How can an antibody grip a surface where leucines lie among lysines, acids and amides? It must cover the nonpolar patches while offering partners to the polar groups it shields from water. That is the problem posed by this site of helices and loops on SRP19 from Nematocida.

Target sequence: MVEVRIYPIYFNSGIKRSQGRKVPFRNNAKAVTLQQLLKALNQLKIEYTVETKQHPKHSYELCAQFLPSTSKPEEVERLFSTTGGAVKITTDSKRQLIKDIDNLLNGSK

Starting antibody Fv: VH: EVQLVQSGAEVKKPGASVKVSCKASGYTFTDYPMHWVRQAPGQGLEWIGGIIPRSGRTYYRRKFQGRVTMTADTSTSTVYMELSSLRSEDTAVYYCARLNFIGFELPGDEAYWGQGTLVTVSS VL: DVQVTQSPSSLSASVGDRVTITCRSSQSLRNPYNVINTSWYLHKPGKAPQLLIYDDSKRASGVPDRFSGSGSGTDFTLTISSLQPEDFATYYCLQSSSSSSTFGQGTKVEIK

Here is the predicted structure of the unmutated complex.
Amino acid sequence: MVEVRIYPIYFNSGIKRSQGRKVPFRNNAKAVTLQQLLKALNQLKIEYTVETKQHPKHSYELCAQFLPSTSKPEEVERLFSTTGGAVKITTDSKRQLIKDIDNLLNGSK
Amino acid sequence: EVQLVQSGAEVKKPGASVKVSCKASGYTFTDYPMHWVRQAPGQGLEWIGGIIPRSGRTYYRRKFQGRVTMTADTSTSTVYMELSSLRSEDTAVYYCARLNFIGFELPGDEAYWGQGTLVTVSS
Amino acid sequence: DVQVTQSPSSLSASVGDRVTITCRSSQSLRNPYNVINTSWYLHKPGKAPQLLIYDDSKRASGVPDRFSGSGSGTDFTLTISSLQPEDFATYYCLQSSSSSSTFGQGTKVEIK
Repeated sequence: MVEVRIYPIYFNSGIKRSQGRKVPFRNNAKAVTLQQLLKALNQLKIEYTVETKQHPKHSYELCAQFLPSTSKPEEVERLFSTTGGAVKITTDSKRQLIKDIDNLLNGSK
Repeated sequence: EVQLVQSGAEVKKPGASVKVSCKASGYTFTDYPMHWVRQAPGQGLEWIGGIIPRSGRTYYRRKFQGRVTMTADTSTSTVYMELSSLRSEDTAVYYCARLNFIGFELPGDEAYWGQGTLVTVSS
Repeated sequence: DVQVTQSPSSLSASVGDRVTITCRSSQSLRNPYNVINTSWYLHKPGKAPQLLIYDDSKRASGVPDRFSGSGSGTDFTLTISSLQPEDFATYYCLQSSSSSSTFGQGTKVEIK
């Protein structure tokens, strides 16, 4: 059992792996919020500690990519503020944990 | 299609134990927790606890802690719930259920229940 | 365990009325990251519970749009905008954390 950090950006299936994705690529992907990540963990019955630490690739520029080019600045800021953060979890396998969360958030398709 | 099929009705005396099974099919058994819920006559739904089949980790409502044991057999996709030291107030229909609370997409908008198992505790 | 208070325990209403049922958990928001999942079920005698609302506010497949869920933190609401004769049933919220799930006590809706 080891302690790992999990970031919402891992589950953004429409970004590049170099941008932080850790799940299979999918078209029409939406940005995953911290709240959605916590709700997935509640469904899986996995205890967590929330942290305010951001993933290094979490940025306003990346968030803007999920929104139309006509989006207002406050829409980008709302997406940035809701998709940040991290959770600490003790698990035997980070890979399996990420897969289980991905199945809930993005489906097995 | 998702199916949860439970073992048959049981009649028990006070102080005995009962073990109810729930066989899952139509989905990847190890991807989802399995929950147990009961309803006593004239009462509401009561969550008992659940199990994560991949790890065998259990989580029980406090009032059942020490009397309930849940196990999973991944080779048969079957979950078991055993309730010991039975009392007359444990008379209820016991359900296994796969309860989905989230989803970006289907099947997150569905819940699946077993047919229920009547457990009757009488002297 | 999450403690859940559902109210009212019963109500009588006429066809066409707006009905509101509330569900409150013991887990308070001490910070913005305390999250509870809320779902709502309809239960009629002799039938399995039927999922109405999941993920706090999302309608399950096949559920009429007169049913809506709302709320945040620890306080959640099921609203039936125009009660129909088929809506006579007992309603339950289910609130879940990372360690437990708890049904509310139930609300019996009787149509006058």

All structures and binding outcomes here come from computation, and none has been measured. HC and LC mark the antibody's heavy and light chains, and numbering runs sequentially along each chain.

What follows from changing HC tyrosine 32 to asparagine and LC serine 97 to arginine? The tyrosine grazes target Leu104, and the serine's backbone hydrogen-bonds to target Lys45.

Prediction: Binding is greatly reduced. HC Asn32 has no stable contact, while LC Arg97 keeps the backbone bond. LC Ser96 gains a bond to target Lys45, but LC Asn37 loses its bond to target Asn42. Either removing the ring or adding positive charge near a lysine could be responsible.

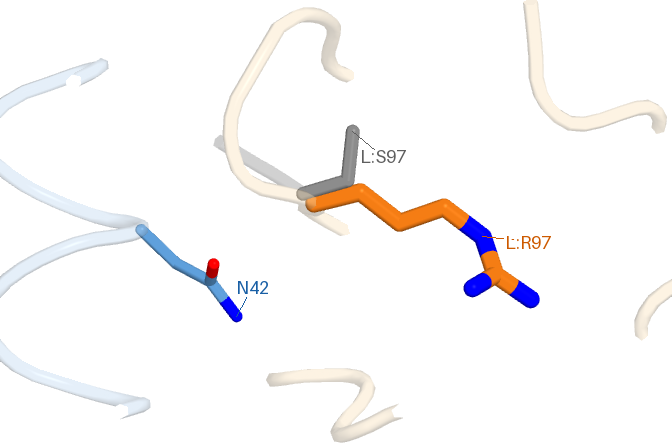
LC serine 97 to arginine near target Asn42, with the old side chain gray, the new one orange and the target blue. These views use one predicted model apiece and draw its polar contacts as dashes; some don't hold up in repeat predictions, and the text doesn't count them.

HC Ile52 rests against target Lys45. What does changing isoleucine 52 to leucine do?

Prediction: Binding is essentially unchanged, so the parent sequence stays. The leucine contacts target Leu44 instead. HC Phe104 reaches target Lys30, while HC Ile102 loses its backbone bond to target Gln43. The two nonpolar isomers seem to serve about equally here.

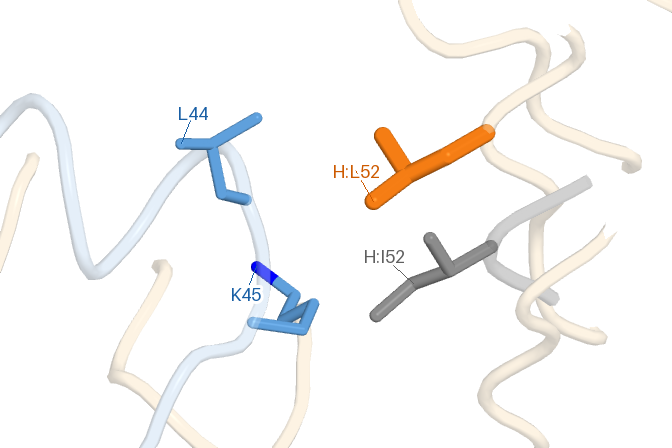
HC isoleucine 52 to leucine, with target Leu44 and Lys45.

What about HC tyrosine 59 to aspartate with HC isoleucine 102 to tryptophan? The tyrosine lies against target Lys45. The isoleucine contacts target Lys39, Ala40 and Leu104, and its backbone bonds to target Gln43.

Prediction: Binding is sharply reduced. No reliable arrangement of the complex emerges, so new contacts cannot be assigned. Tryptophan may be too bulky, or aspartate a poor substitute for a ring along the lysine's carbon chain.

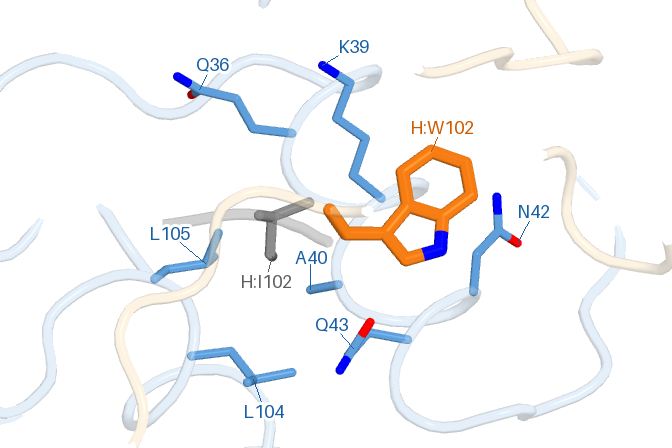
HC isoleucine 102 to tryptophan, with target Lys39, Ala40, Gln43 and Leu104.

HC Glu110 makes no lasting contact with the target. How does changing glutamate 110 to leucine affect binding?

Prediction: Binding is improved, and this variant becomes the parent sequence. The leucine makes no lasting contact either. HC Arg57 gains a bond to the target Leu44 backbone, HC Leu99 meets target Gln43, and HC Phe104 meets target Lys30. Losses include the salt bridge from HC Arg54 to target Asp100. The contacts offer no clear explanation, though the replacement may alter how its loop settles.

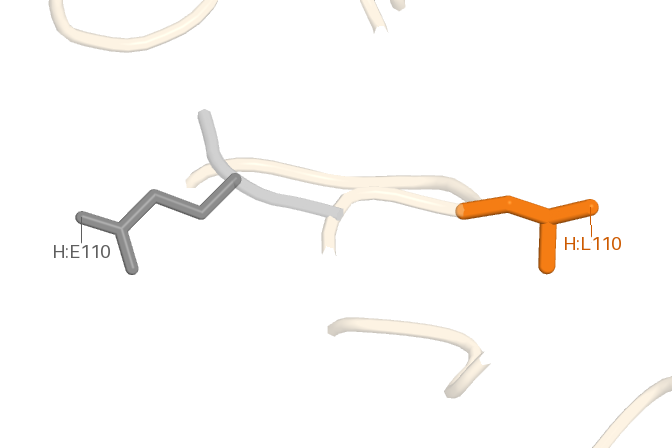
HC glutamate 110 to leucine, with the old binder overlaid on the new pose and no target residue close enough to draw.

What results from HC phenylalanine 101 to proline plus LC serine 97 to threonine? In the parent sequence, the phenylalanine contacts target Leu104 and Gly107, and the serine's backbone bonds to target Lys45.

Prediction: The pair improves binding, and both replacements are carried forward. HC Pro101 still touches target Leu104 and LC Thr97 keeps the bond, although LC Ser98 loses a backbone bond to target Ile46. Proline may usefully stiffen its loop, but neither replacement is tested alone.

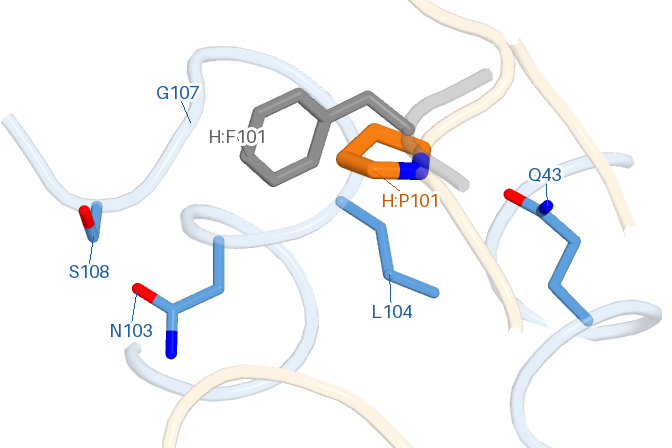
HC phenylalanine 101 to proline, with target Gln43, Leu104 and Gly107.

HC Pro107 has no regular partner on the target. What happens on changing proline 107 to valine?

Prediction: Binding stays about the same, and the replacement is not kept. Valine finds no partner either, which may explain the lack of effect.

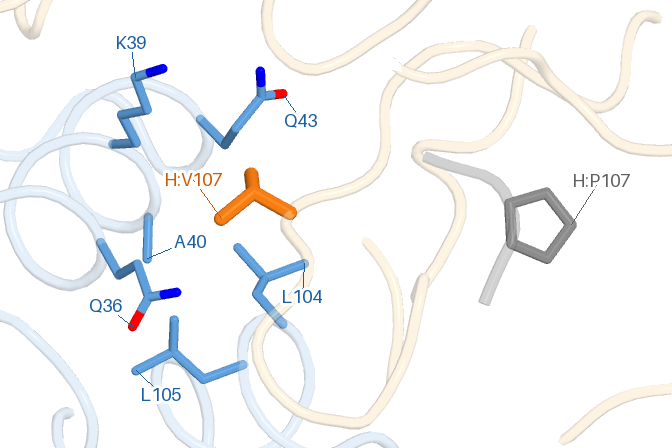
HC proline 107 to valine near target Gln36, Lys39, Ala40 and Leu105, with the old binder overlaid on the new pose.

HC Leu99 leans on target Gln43. How does the variant with leucine 99 to proline fare?

Prediction: Binding is strongly reduced. Proline only brushes target Gln43. HC Asp31 moves from target Ser108 to Asn103, and HC Tyr32 settles against target Leu104. Proline's shorter reach and constrained backbone probably suit the base of this loop poorly.

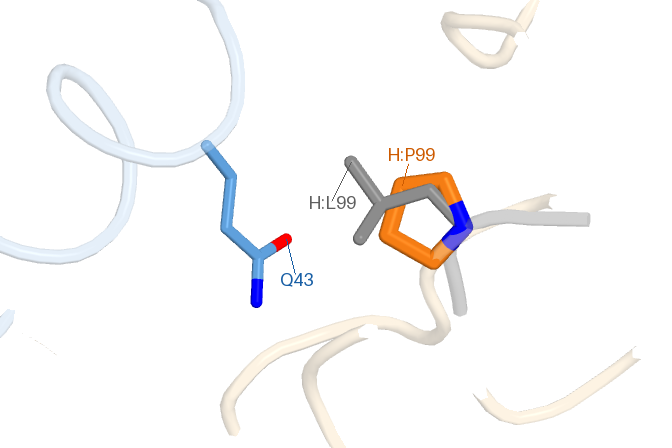
HC leucine 99 to proline, with target Gln43.

What is the combined effect of HC arginine 57 to asparagine, LC isoleucine 36 to tyrosine and LC serine 99 to lysine? The arginine bonds to the backbone of target Leu44 and Lys45. The isoleucine skims target Lys39 and Asn42, and the serine skims target Lys45 and Glu47.

Prediction: Together they reduce binding. HC Asn57 loses the arginine's bonds, LC Tyr36 remains peripheral, and LC Lys99 lies against target Glu47, which loses its hydrogen bond from LC Ser98. Asparagine may be too short to reach the target backbone, though its share of the loss is unknown.

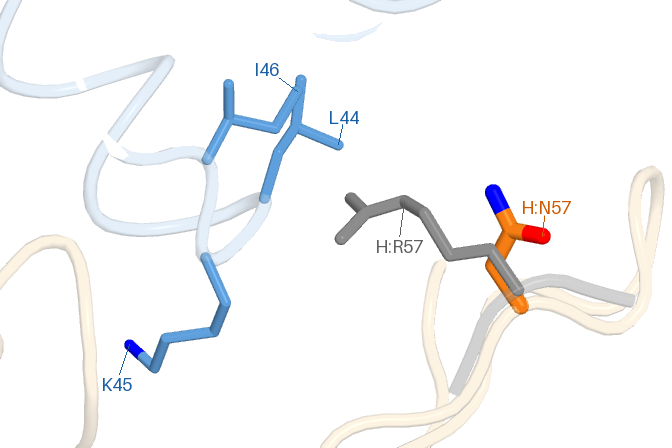
HC arginine 57 to asparagine, with target Leu44, Lys45 and Ile46.

How does binding respond to HC asparagine 100 to proline, LC arginine 30 to leucine and LC serine 57 to threonine? Only the asparagine has a steady contact, a bond from its backbone to target Gln43.

Prediction: Binding is reduced. Proline preserves that bond, and the new LC residues stay off the target. HC Leu99 loses its packing against target Gln43, as does LC Asn37 against target Asn42, despite gains at target Asn103 and Gln96. Proline might displace its neighbor, but the LC replacements could also matter.

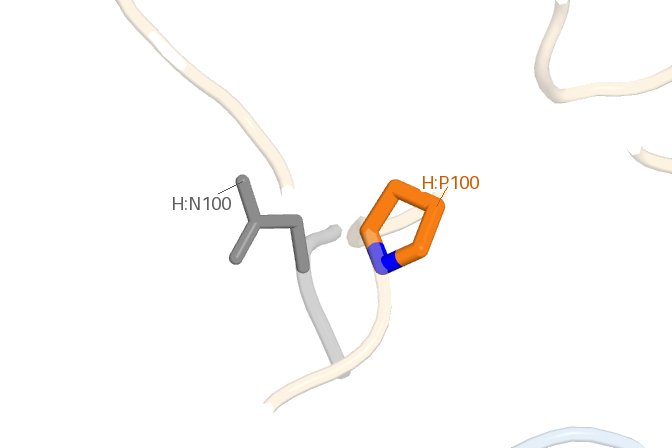
HC asparagine 100 to proline, with no target residue close enough to draw.

What comes of HC glutamate 105 to glycine, HC proline 107 to valine and LC serine 99 to threonine? Neither HC residue holds a target contact, and the serine lightly touches target Lys45 and Glu47.

Prediction: Binding is improved, and all three enter the parent sequence. The HC Gly105 backbone bonds to target Asn106 and the target Leu105 backbone. HC Val107 nestles against target Lys39, Ala40 and Leu105, its backbone bonding to target Gln36. LC Thr99 contacts target Glu47. Valine alone made no difference, so glycine's flexibility may let the loop lie against the target, although threonine may contribute too.

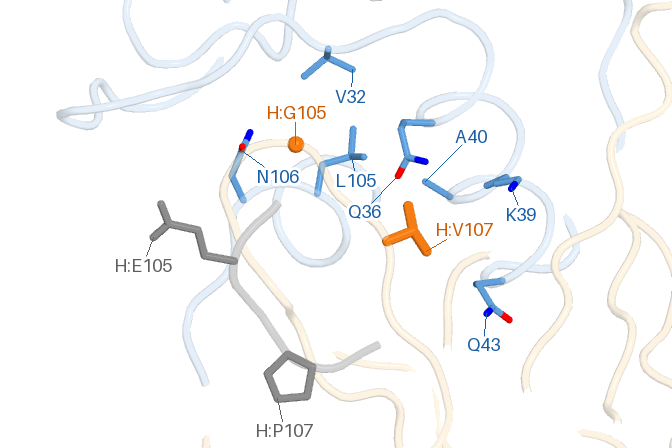
HC proline 107 to valine and glutamate 105 to glycine near target Gln36, Lys39, Leu105 and Asn106, with the old binder overlaid on the new pose.

What do HC arginine 54 to glutamine, HC leucine 106 to tyrosine and LC asparagine 37 to glutamate do together? The arginine now forms a salt bridge with target Asp100 and touches target Gln96 and the like-charged Lys99. The leucine contacts target Gln36 and pairs backbones with target Leu105. The asparagine bonds to target Asn42 and the target Lys39 backbone.

Prediction: Binding is greatly reduced. HC Gln54 and Tyr106 make only glancing contacts, and LC Glu37 turns to target Gln43. Losing the salt bridge, the backbone pairing or the amide's bonds could each contribute.

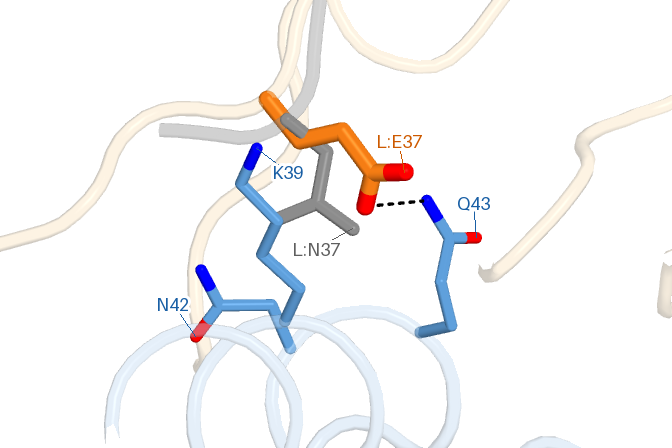
LC asparagine 37 to glutamate, with target Lys39, Asn42 and Gln43.

What about HC glycine 103 to phenylalanine with LC serine 98 to tryptophan? The glycine pairs backbones with target Gly107. The serine sits against target Glu47 and Tyr48, its backbone bonded to target Asn42.

Prediction: A large reduction in binding follows. The antibody shifts, placing HC Phe103 against target Leu34, Thr52 and Gly85 and leaving LC Trp98 without a stable contact. One or both rings probably cannot fit the earlier arrangement.

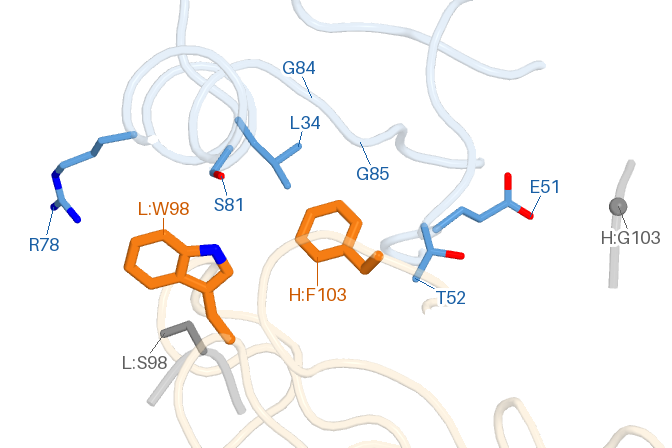
HC glycine 103 to phenylalanine and LC serine 98 to tryptophan, with target Leu34, Thr52 and Gly85 and the old binder overlaid on the new pose.

How does a variant with HC arginine 98 to glutamine, HC glycine 108 to serine and LC asparagine 37 to aspartate fare? The arginine grazes target Lys109, the glycine's backbone bonds to target Gln43, and the asparagine bonds to target Lys39 and Asn42.

Prediction: Binding is reduced. HC Gln98 loses contact, and HC Ser108 only brushes target Gln43. LC Asp37 still touches target Lys39 but bonds to target Gln43 instead. Like glutamate, charged aspartate cannot donate a hydrogen bond to a backbone carbonyl, a plausible cause that neither variant isolates.

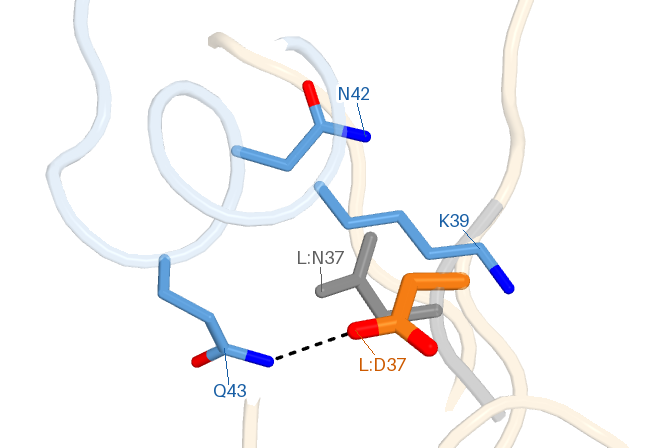
LC asparagine 37 to aspartate, with target Lys39, Asn42 and Gln43.

What follows from LC tyrosine 33 to asparagine and LC serine 101 to tryptophan? The tyrosine covers target Leu34 and Val50, and the serine hydrogen-bonds to target Lys45.

Prediction: Binding is severely reduced. The antibody cannot be placed with confidence, so the reason is uncertain. Asparagine may leave the nonpolar patch uncovered, or tryptophan may crowd the lysine.

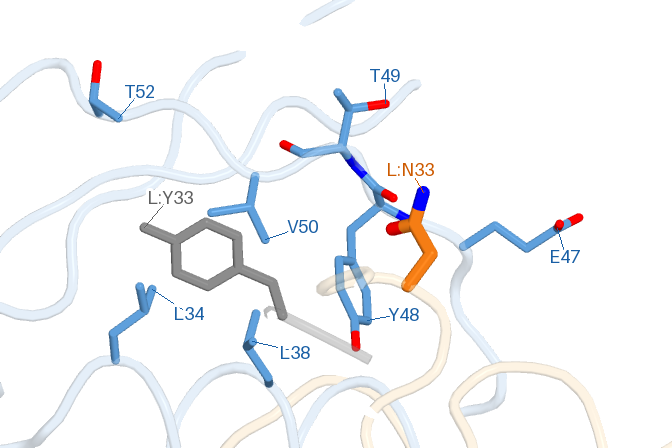
LC tyrosine 33 to asparagine near target Leu34, Leu38 and Val50, with the variant overlaid on the parent sequence's pose.

The best design carries HC Pro101, Gly105, Val107 and Leu110 with LC Thr97 and Thr99. Its predicted binding is greatly improved over the start, and its interface is modelled with confidence.

Final sequence: VH: EVQLVQSGAEVKKPGASVKVSCKASGYTFTDYPMHWVRQAPGQGLEWIGGIIPRSGRTYYRRKFQGRVTMTADTSTSTVYMELSSLRSEDTAVYYCARLNPIGFGLVGDLAYWGQGTLVTVSS VL: DVQVTQSPSSLSASVGDRVTITCRSSQSLRNPYNVINTSWYLHKPGKAPQLLIYDDSKRASGVPDRFSGSGSGTDFTLTISSLQPEDFATYYCLQSTSTSSTFGQGTKVEIK

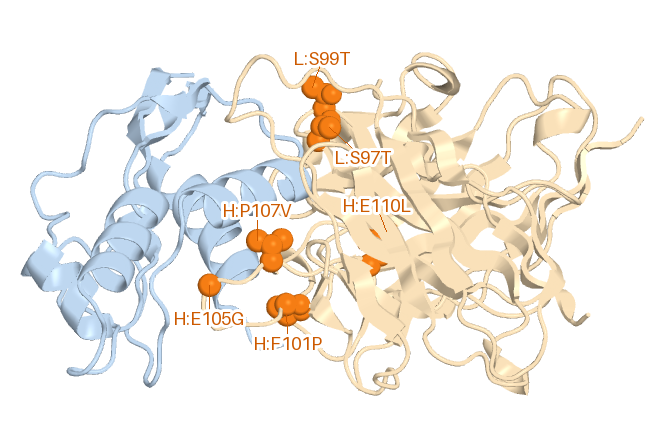
The final complex, with the target pale blue, the binder pale orange and side chains that differ from the start as orange spheres.

The predictions favor an HC loop that offers backbone hydrogen bonds from Gly103 through Gly108, with nonpolar HC Val107 against target Ala40 and Leu105. They also favor leucine at HC 99, beside target Gln43, and leucine over glutamate at HC 110.

Other preferences are inferred from contacts and combined replacements. LC 37 appears to need an amide for target Lys39 and Asn42, while LC Asp55 and Asp56 balance that lysine's charge. Long, basic HC Arg54 and Arg57 reach target Asp100 and the target Leu44 and Lys45 backbone, respectively. Aromatic LC Tyr33 covers target Leu34 and Val50, and HC Tyr59 lies along target Lys45.

The predictions argue against proline at HC 99 and, less certainly, against acids at LC 37 or large rings at HC 102, HC 103, LC 98 and LC 101.